Substitutions in a nanobody against a bacterial deaminase-reductase domain protein

The target is a bifunctional deaminase-reductase C-terminal domain-containing protein from Bacillales.

Target sequence: MTMAGEAAVFLAVSLDGCIATRDDGVDWLNNVRGEGDNGYGAFYSTVDTVVMGRRTYDWMMEETDGEYPYEGKPGYVISEDRRRPTEHVSFTKSPVNLIQQLKRDGRRIWIVGGSLLIHSLLEAEEVDELILTMAPVILGDGIPLFYKSRVAQSFSLKSTRRYGDFVELHYLKEA

Starting nanobody, numbered sequentially like the target: EVQLVESGGGVVQPGGSLRLSCVASRITKRLKAVAWYRQTPGNQRDWLATIFPGGIIQYADSVKGRFTVSRDNAKNTVYLQMNSLRPEDTALYYCRDSNNDYWGQGTLVTVSS

Predicted starting complex, target first:
């Protein structure tokens, strides 16, 4: 009865395809002219589950002084350590199995990052949507969104939107 | 229903400064993604700045360098520090919770000599 769930990548990316500086910094986004919330609220309202890598989780919790930013949306953190769930997140080792189970449960999944988690899910062909907000910045030597992959994939363009000097590209996985 | 409450508005001379505050009406509602807007009579709300959950802050060109957004997680408060105020900054200032699409009632800022 329940339709299968969908997993989406939603993030900002530089013109040269990077999601962060080599030291995991995102300050380069602070200098870009946006517009409102750049579509964040609209996307966030569609999400019922959040998945992220351990490094992204740790960075996020440090940046927020320990305040989980996605209250009301259960989270999963990909980590080799077995850890007890918090109020907000559970820890698991296997991202592909997790995403497949969440989709079977009909969940709308936000894959927050980082780049290695996204790479693993792309190689498993488990990313259904790419919502990429292109910033007008060339980072040069940053952490790439896309690593070398054994799997070629095509996406169809659903829409584009402008937010100040950002351009959002919304791509859907081809059936 | 949860509402946002802005405060800190008032009358100030050109070149002056004001700090606006944005809090949720319920203590248990945590502010994560917050945007500031302003509105003059007969016009649509103009976006000024947004602070995102990860701490990224973006500004409209009209206020960049003069306005600064900050957050105090312990007080569950987002601030808009406005410096070098000009008469064209006279407006009703609103905050919005982008995670939940809540708006405040606004706080009036008047810049006049």
């Amino acid at each position: 009865m329940t339709m299968a769930g969908e997993a989406a990548v939603f993030l900002a990316v530089s013109l040269d395809g990077c999601i962060a500086t080599r030291d995991d910094g995102v300050d380069w986004l602070n200098n870009v002219r946006g517009e409102g919330d750049n579509g964040y609220g609209a996307f966030y309202s569609t999400v019922d589950t959040v998945v992220m890598g351990r490094r992204t989780y740790d960075w996020m919790m440090e940046e927020t002084d320990g305040e989980y930013p996605y209250e009301g949306k259960p989270g999963y953190v990909i980590s080799e350590d077995r850890r007890r769930p918090t109020e907000h997140v559970s820890f698991t080792k296997s991202p592909v199995n997790l995403i497949q189970q969440l989709k079977r449960d009909g969940r709308r999944i936000w894959i927050v990052g980082g780049s290695l988690l996204i790479h693993s899910l792309l190689e498993a062909e488990e990313v259904d949507e790419l919502i990429l907000t292109m910033a007008p910045v060339i980072l040069g030597d940053g952490i790439p969104l896309f690593y070398k992959s054994r799997v070629a994939q095509s996406f169809s363009l659903k829409s584009t939107r402008r937010y100040g000097d950002f351009v959002e590209l919304h791509y859907l996985k081809e059936a | 229903e949860v509402q946002l409450v802005e405060s800190g508005g008032g009358v100030v001379q050109p070149g002056g400064s004001l700090r606006l505050s944005c809090v949720a009406s319920r203590i248990t509602k945590r502010l994560k993604a917050v945007a500031w807007y302003r509105q003059t009579p007969g016009n649509q709300r103009d976006w000024l700045a947004t602070i995102f959950p990860g701490g990224i802050i973006q500004y409209a060109d009209s206020v960049k360098g003069r306005f600064t957004v900050s957050r105090d997680n312990a007080k569950n408060t987002v601030y808009l520090q406005m410096n070098s105020l000009r008469p064209e900054d006279t407006a009703l200032y609103y905050c919005r919770d982008s995670n939940n699409d809540y708006w405040g009632q606004g706080t009036l800022v008047t810049v006049s000599s």

Every structure and binding outcome here comes from computation, and none has been measured.

The first variant is I56->V in the binder's CDR2, where isoleucine rests against target V26 and L29. Predicted binding holds steady versus the starting design, which stays in place. Valine reaches the same residues, and binder N73 gains a hydrogen bond to target D65. The methyl group that valine lacks seems to matter little.

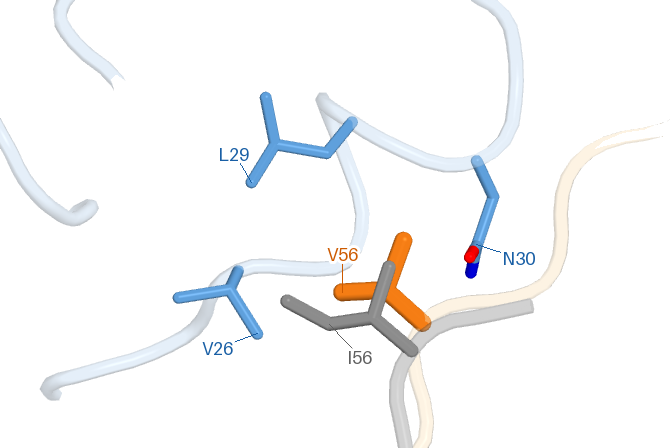
I56->V beside target V26, L29 and N30, with the old side chain gray, the new one orange and target residues blue. Here and below, any dashes link polar atoms that lie close in one sampled model; only those that persist from model to model count as bonds in the text.

Next is I57->K, at a CDR2 residue whose backbone hydrogen-bonds to target N30. The modeled complex suggests that this substitution loosens binding. The variant cannot be placed reliably on the target. Lysine could make the same backbone bond, so the contacts do not explain the loss.

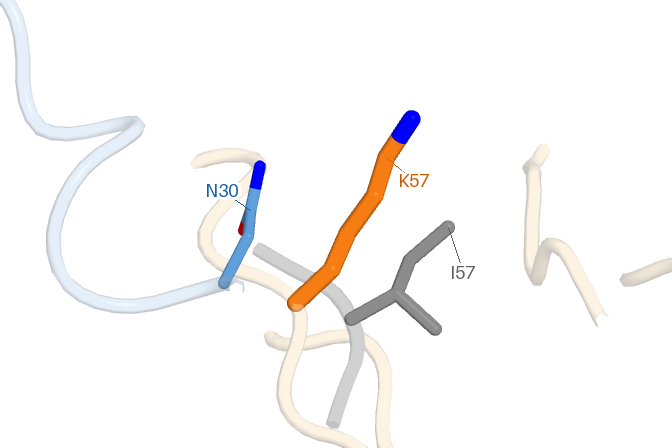
I57->K beside target N30.

In CDR3, S98->K replaces a serine that lies against target loop residue D37 and hydrogen-bonds to it. If this substitution were made, binding would probably be severely compromised. No dependable binding geometry emerges. Although a positive charge near an aspartate looks attractive, lysine is probably too long for the space serine occupies.

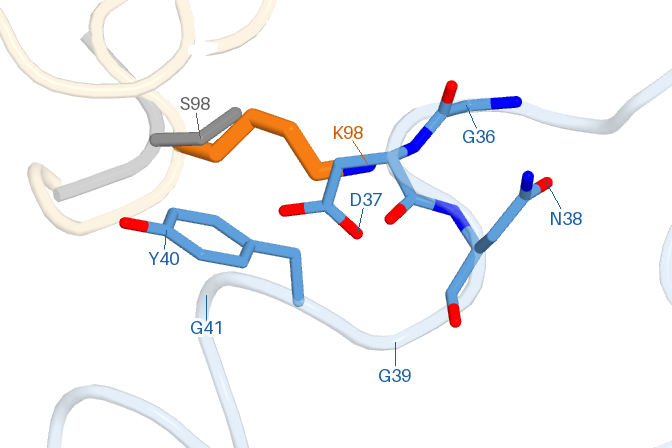
S98->K laid onto the earlier design's pose, with target G36 through G41.

S98->N puts an amide in place of the same hydroxyl that bonds to target D37. This variant's engagement with the target likely fades. Its position on the target is uncertain. Asparagine can also donate hydrogen bonds, so polarity alone appears insufficient without serine's small size and short reach.

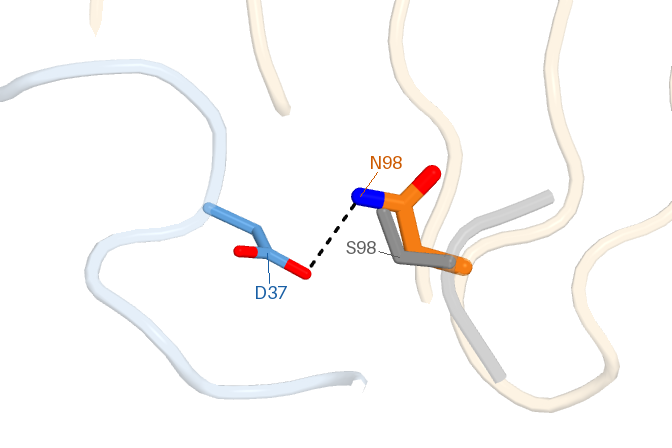
S98->N beside target D37.

Q58->Y changes a CDR2 glutamine that hydrogen-bonds to target N38 and the backbone of L29 while leaning on F166. Predicted binding deteriorates versus the best design so far, and the model settles on no trustworthy arrangement. A rigid ring probably cannot bridge these partners as a flexible amide does.

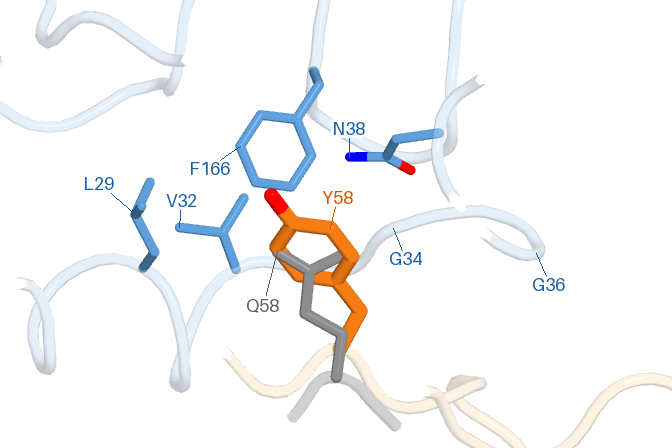
Q58->Y among target L29, V32, N38 and F166.

T50->I alters a CDR2 threonine that hydrogen-bonds to the backbone of target G36 and contacts D37. The modeled complex suggests much looser binding. The variant has no well-defined placement. Isoleucine keeps the branched shape but adds bulk and drops the hydroxyl, which may leave the target's polar backbone covered without a partner.

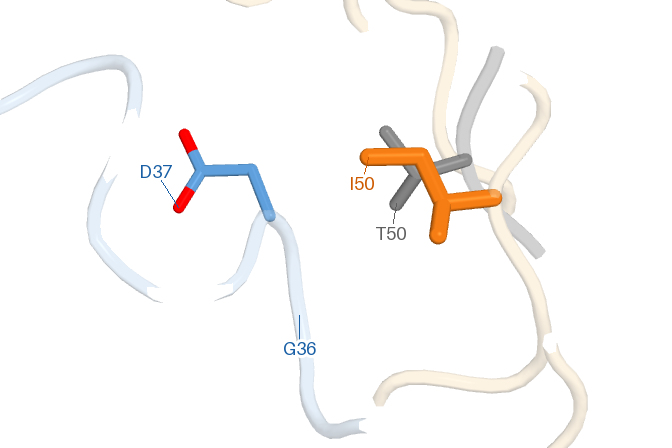
T50->I beside target G36 and D37.

In CDR1, R30->E reverses the charge of an arginine that forms a salt bridge with target E67 and lies against E71. With this substitution, binding would probably be compromised. The glutamate sits against the like-charged E67, and binder Q58 loses its bond to the target L29 backbone. Repulsion in place of attraction is a plausible cause.

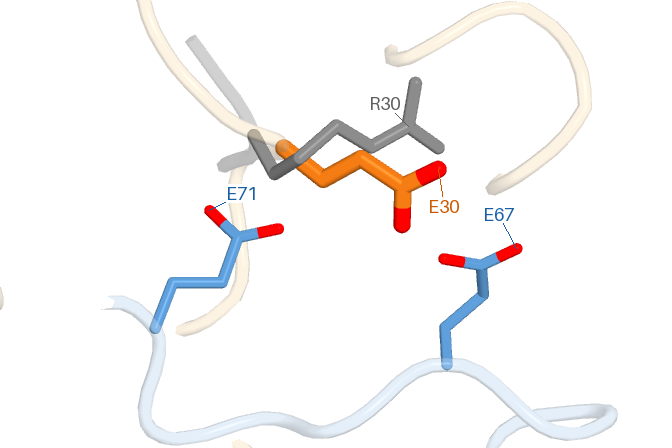
R30->E beside target E67 and E71.

Q58->H returns to the glutamine linking target L29, N38 and F166. The variant's engagement likely fades sharply, and its docking is unresolved. Histidine has both a hydrogen-bond donor and an acceptor, but like tyrosine it holds its polar atoms on a rigid ring, presumably in the wrong places for this site.

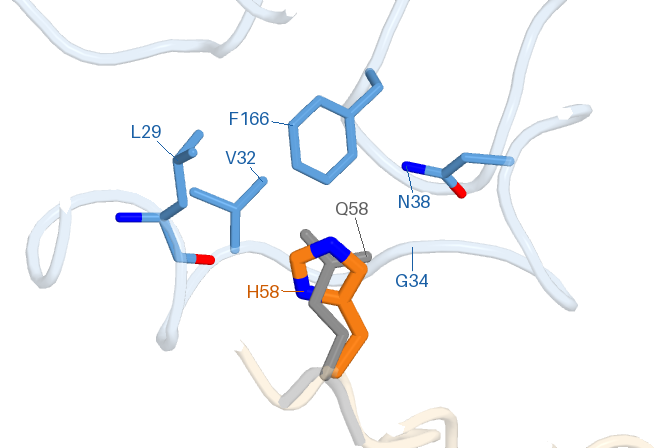
Q58->H among target L29, V32, N38 and F166.

S98->Y exchanges the serine bonded to target D37 for an aromatic residue. Predicted binding deteriorates greatly versus the best design so far, still the starting sequence. No credible complex is found. Tyrosine retains a hydroxyl but carries it far from the backbone, which again points to limited room.

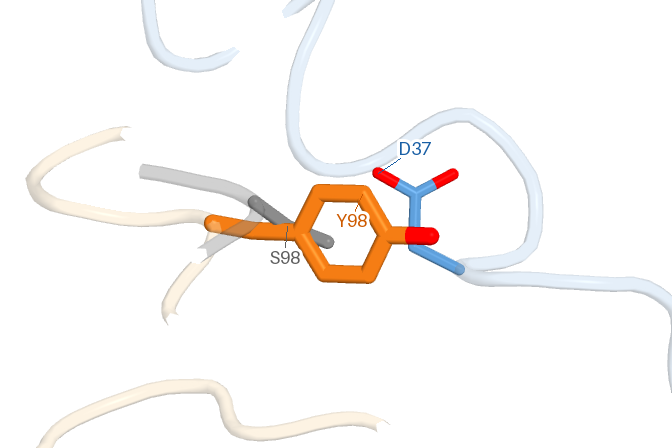
S98->Y beside target D37.

I56->L moves the branch point of the side chain resting on target V26 and L29. The modeled complex suggests that it tightens binding, and it is carried forward. Leucine keeps L29 and trades V26 for N30, while binder K32 gains a salt bridge with target E71. Branching farther from the backbone may suit the helix bearing L29 and N30, though the new salt bridge could also contribute.

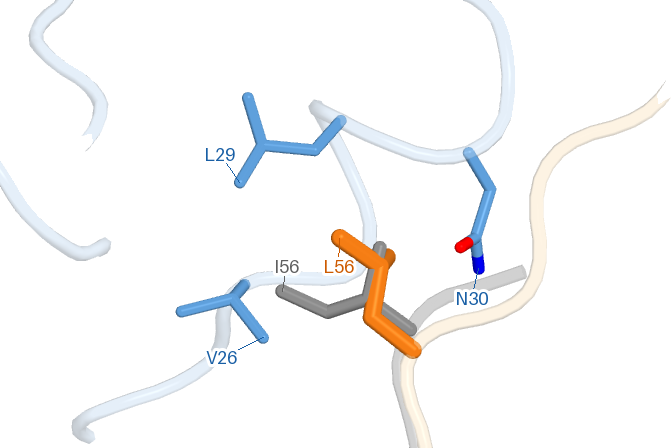
I56->L beside target V26, L29 and N30.

G55->N adds a side chain at a CDR2 glycine with no consistent target contact. If it were added to the L56 design, binding would probably be improved, so N55 is kept too. The asparagine only grazes target N30 and E63, too lightly to explain the gain. It may help the loop's shape, since asparagine tolerates many of the backbone angles glycine adopts.

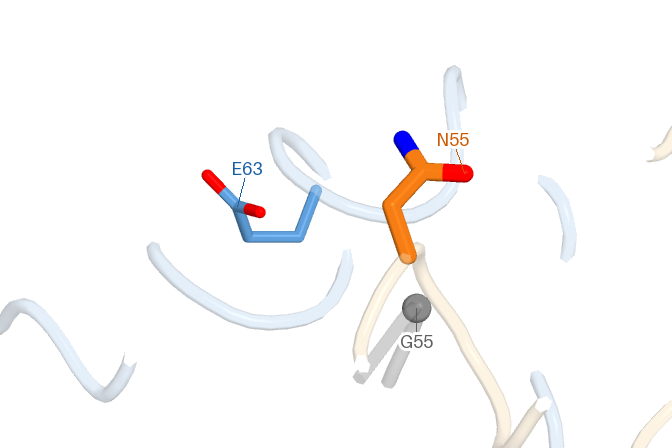
G55->N beside target E63.

L56->F enlarges the leucine now lying against target L29 and N30. The variant's engagement likely fades relative to the best design so far. Phenylalanine touches the same residues, and binder Q58 even gains a hydrogen bond to the target V32 backbone, so the contacts give no clear cause. The surface may simply fit leucine's shape better than a flat ring.

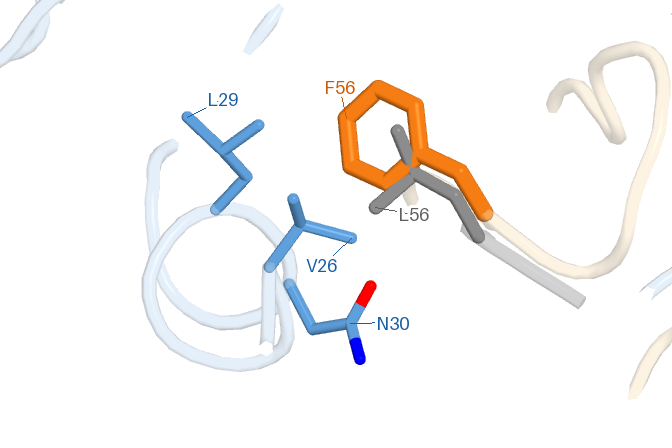
L56->F beside target V26, L29 and N30.

R30->T puts a short, neutral residue in place of the arginine paired with target E67. Predicted binding deteriorates. Threonine only brushes E67 and E71, and binder K32 loses its packing and salt bridge with E71. Taken with R30->E, this suggests that the acidic loop calls for a long, positive side chain, and that merely avoiding repulsion is not enough.

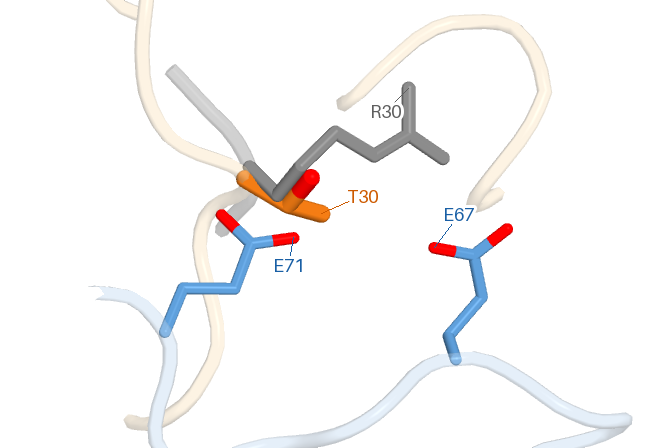
R30->T beside target E67 and E71.

N99->P changes a CDR3 asparagine that at this stage hydrogen-bonds to target Y40 and nestles against both Y40 and Y44. The modeled complex suggests far looser binding, with no reliable orientation for the binder. Proline removes the side-chain amide and the backbone NH and constrains the loop, any of which could spoil the fit to these helical tyrosines.

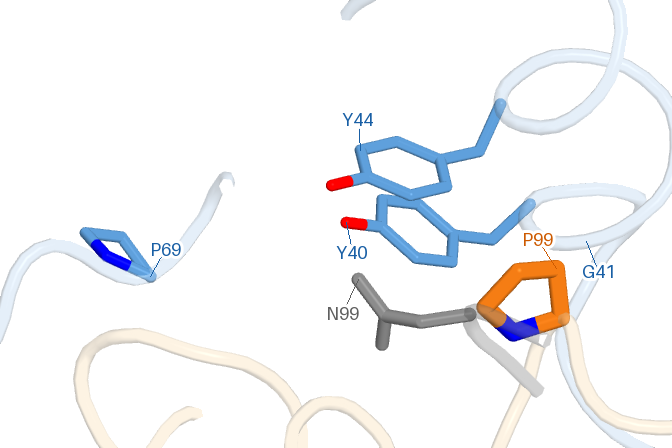
N99->P among target Y40, G41, Y44 and P69.

F52->W enlarges the CDR2 ring that sits against target D37 and Y40. With this substitution, binding would probably be improved, and W52 joins L56 and N55 in the best design so far. Tryptophan keeps both partners, and binder N99 gains a hydrogen bond to the target P69 backbone. Binder K32 gives up a salt bridge with target E67, and binder T50 no longer presses on D37. The broader ring may cover this patch well enough to outweigh those losses.

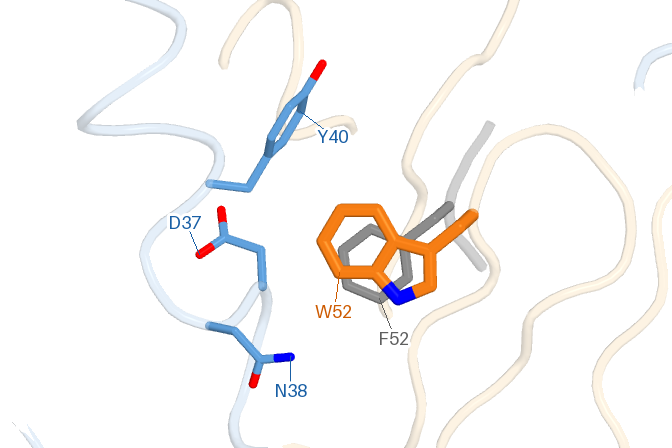
F52->W beside target D37, N38 and Y40.

N99->E introduces a charge at the asparagine that now bonds to target Y40 and the P69 backbone and also contacts Y44. The variant's engagement likely fades markedly. Glutamate keeps only the Y44 contact. Binder R30 loses its salt bridge with target E67, and binder K32 loses its hold on the target Y68 backbone and its packing on E71. Like proline, glutamate lacks a side-chain donor for a backbone carbonyl, and its charge may be unwelcome near the acidic loop.

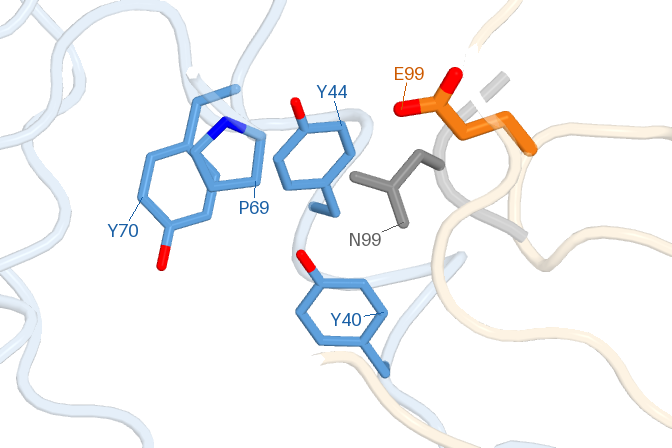
N99->E among target Y40, Y44, P69 and Y70.

G54->R places a long side chain at a CDR2 glycine that only skims target E63 and T64. Predicted binding deteriorates greatly versus the best design so far. Arginine hydrogen-bonds to the target D24 backbone and lies against V26 and W59, while its own backbone bonds to E63. However, binder K32 loses its bond to target Y68 and its packing on E71, and binder A33 leaves target Y40. Accommodating arginine seems to pull CDR1 away from more valuable contacts.

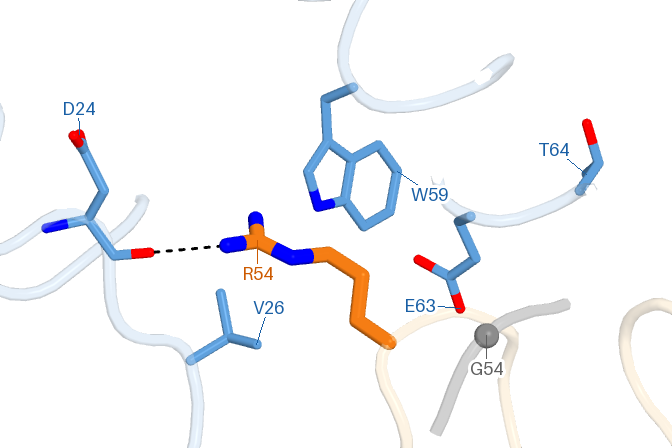
G54->R among target D24, V26, W59, E63 and T64.

S98->V makes a nonpolar residue of the serine that bonds to target D37 and now also touches Y40. The modeled complex suggests that it loosens binding a great deal. Valine touches both residues but cannot form the hydrogen bond. Binder K32 comes off target E71, binder A33 comes off target Y40, and binder Q58 loses its bond to the target L29 backbone. As with the other replacements here, extra bulk and loss of the closely held hydroxyl are the likely reasons.

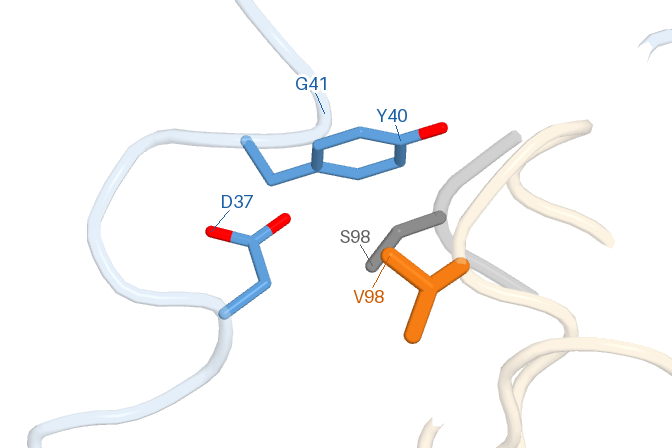
S98->V beside target D37, Y40 and G41.

The best design overall combines I56->L, G55->N and F52->W, all in CDR2. It is predicted to bind far better than the starting nanobody, and its interface is modeled with confidence.

Final sequence: EVQLVESGGGVVQPGGSLRLSCVASRITKRLKAVAWYRQTPGNQRDWLATIWPGNLIQYADSVKGRFTVSRDNAKNTVYLQMNSLRPEDTALYYCRDSNNDYWGQGTLVTVSS

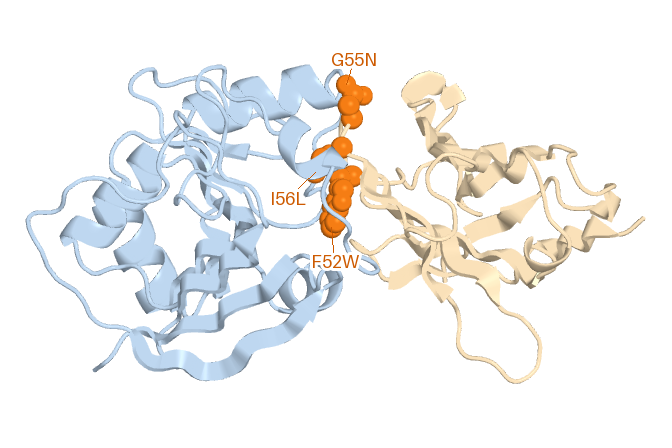
The whole final complex, with the target pale blue, the binder pale orange and the side chains that differ from the start as orange spheres.

Against this target, the predictions favor precisely sized polar residues around target G36, D37 and Y40. These are binder T50 for the G36 backbone, S98 for D37, and N99 for Y40 and the P69 backbone. Binder Q58 similarly offers a flexible amide to target L29 and N38, beside F166. The target's acidic E67 and E71 are best met by long, positive residues, as binder R30 and K32 provide.

The predictions also favor a broad aromatic, tryptophan, at binder position 52 over target D37 and Y40, and leucine at 56 against target L29 and N30. Asparagine is preferred to glycine at 55, though it makes little contact, while glycine at 54 and isoleucine at 57 are best retained. The binder's framework contributes as well, with W47 along target G34 to G36, D61 paired with target R33, and N73 bonded to the target T64 backbone, although no variant tests these.

The changes to avoid, as modeled, are larger side chains at binder 50 or 98, rings at 56 or 58, proline or glutamate at 99, lysine at 57, and loss of the positive charge at 30. New contacts, such as those of arginine at 54, are not favored when they come at the expense of the established interface.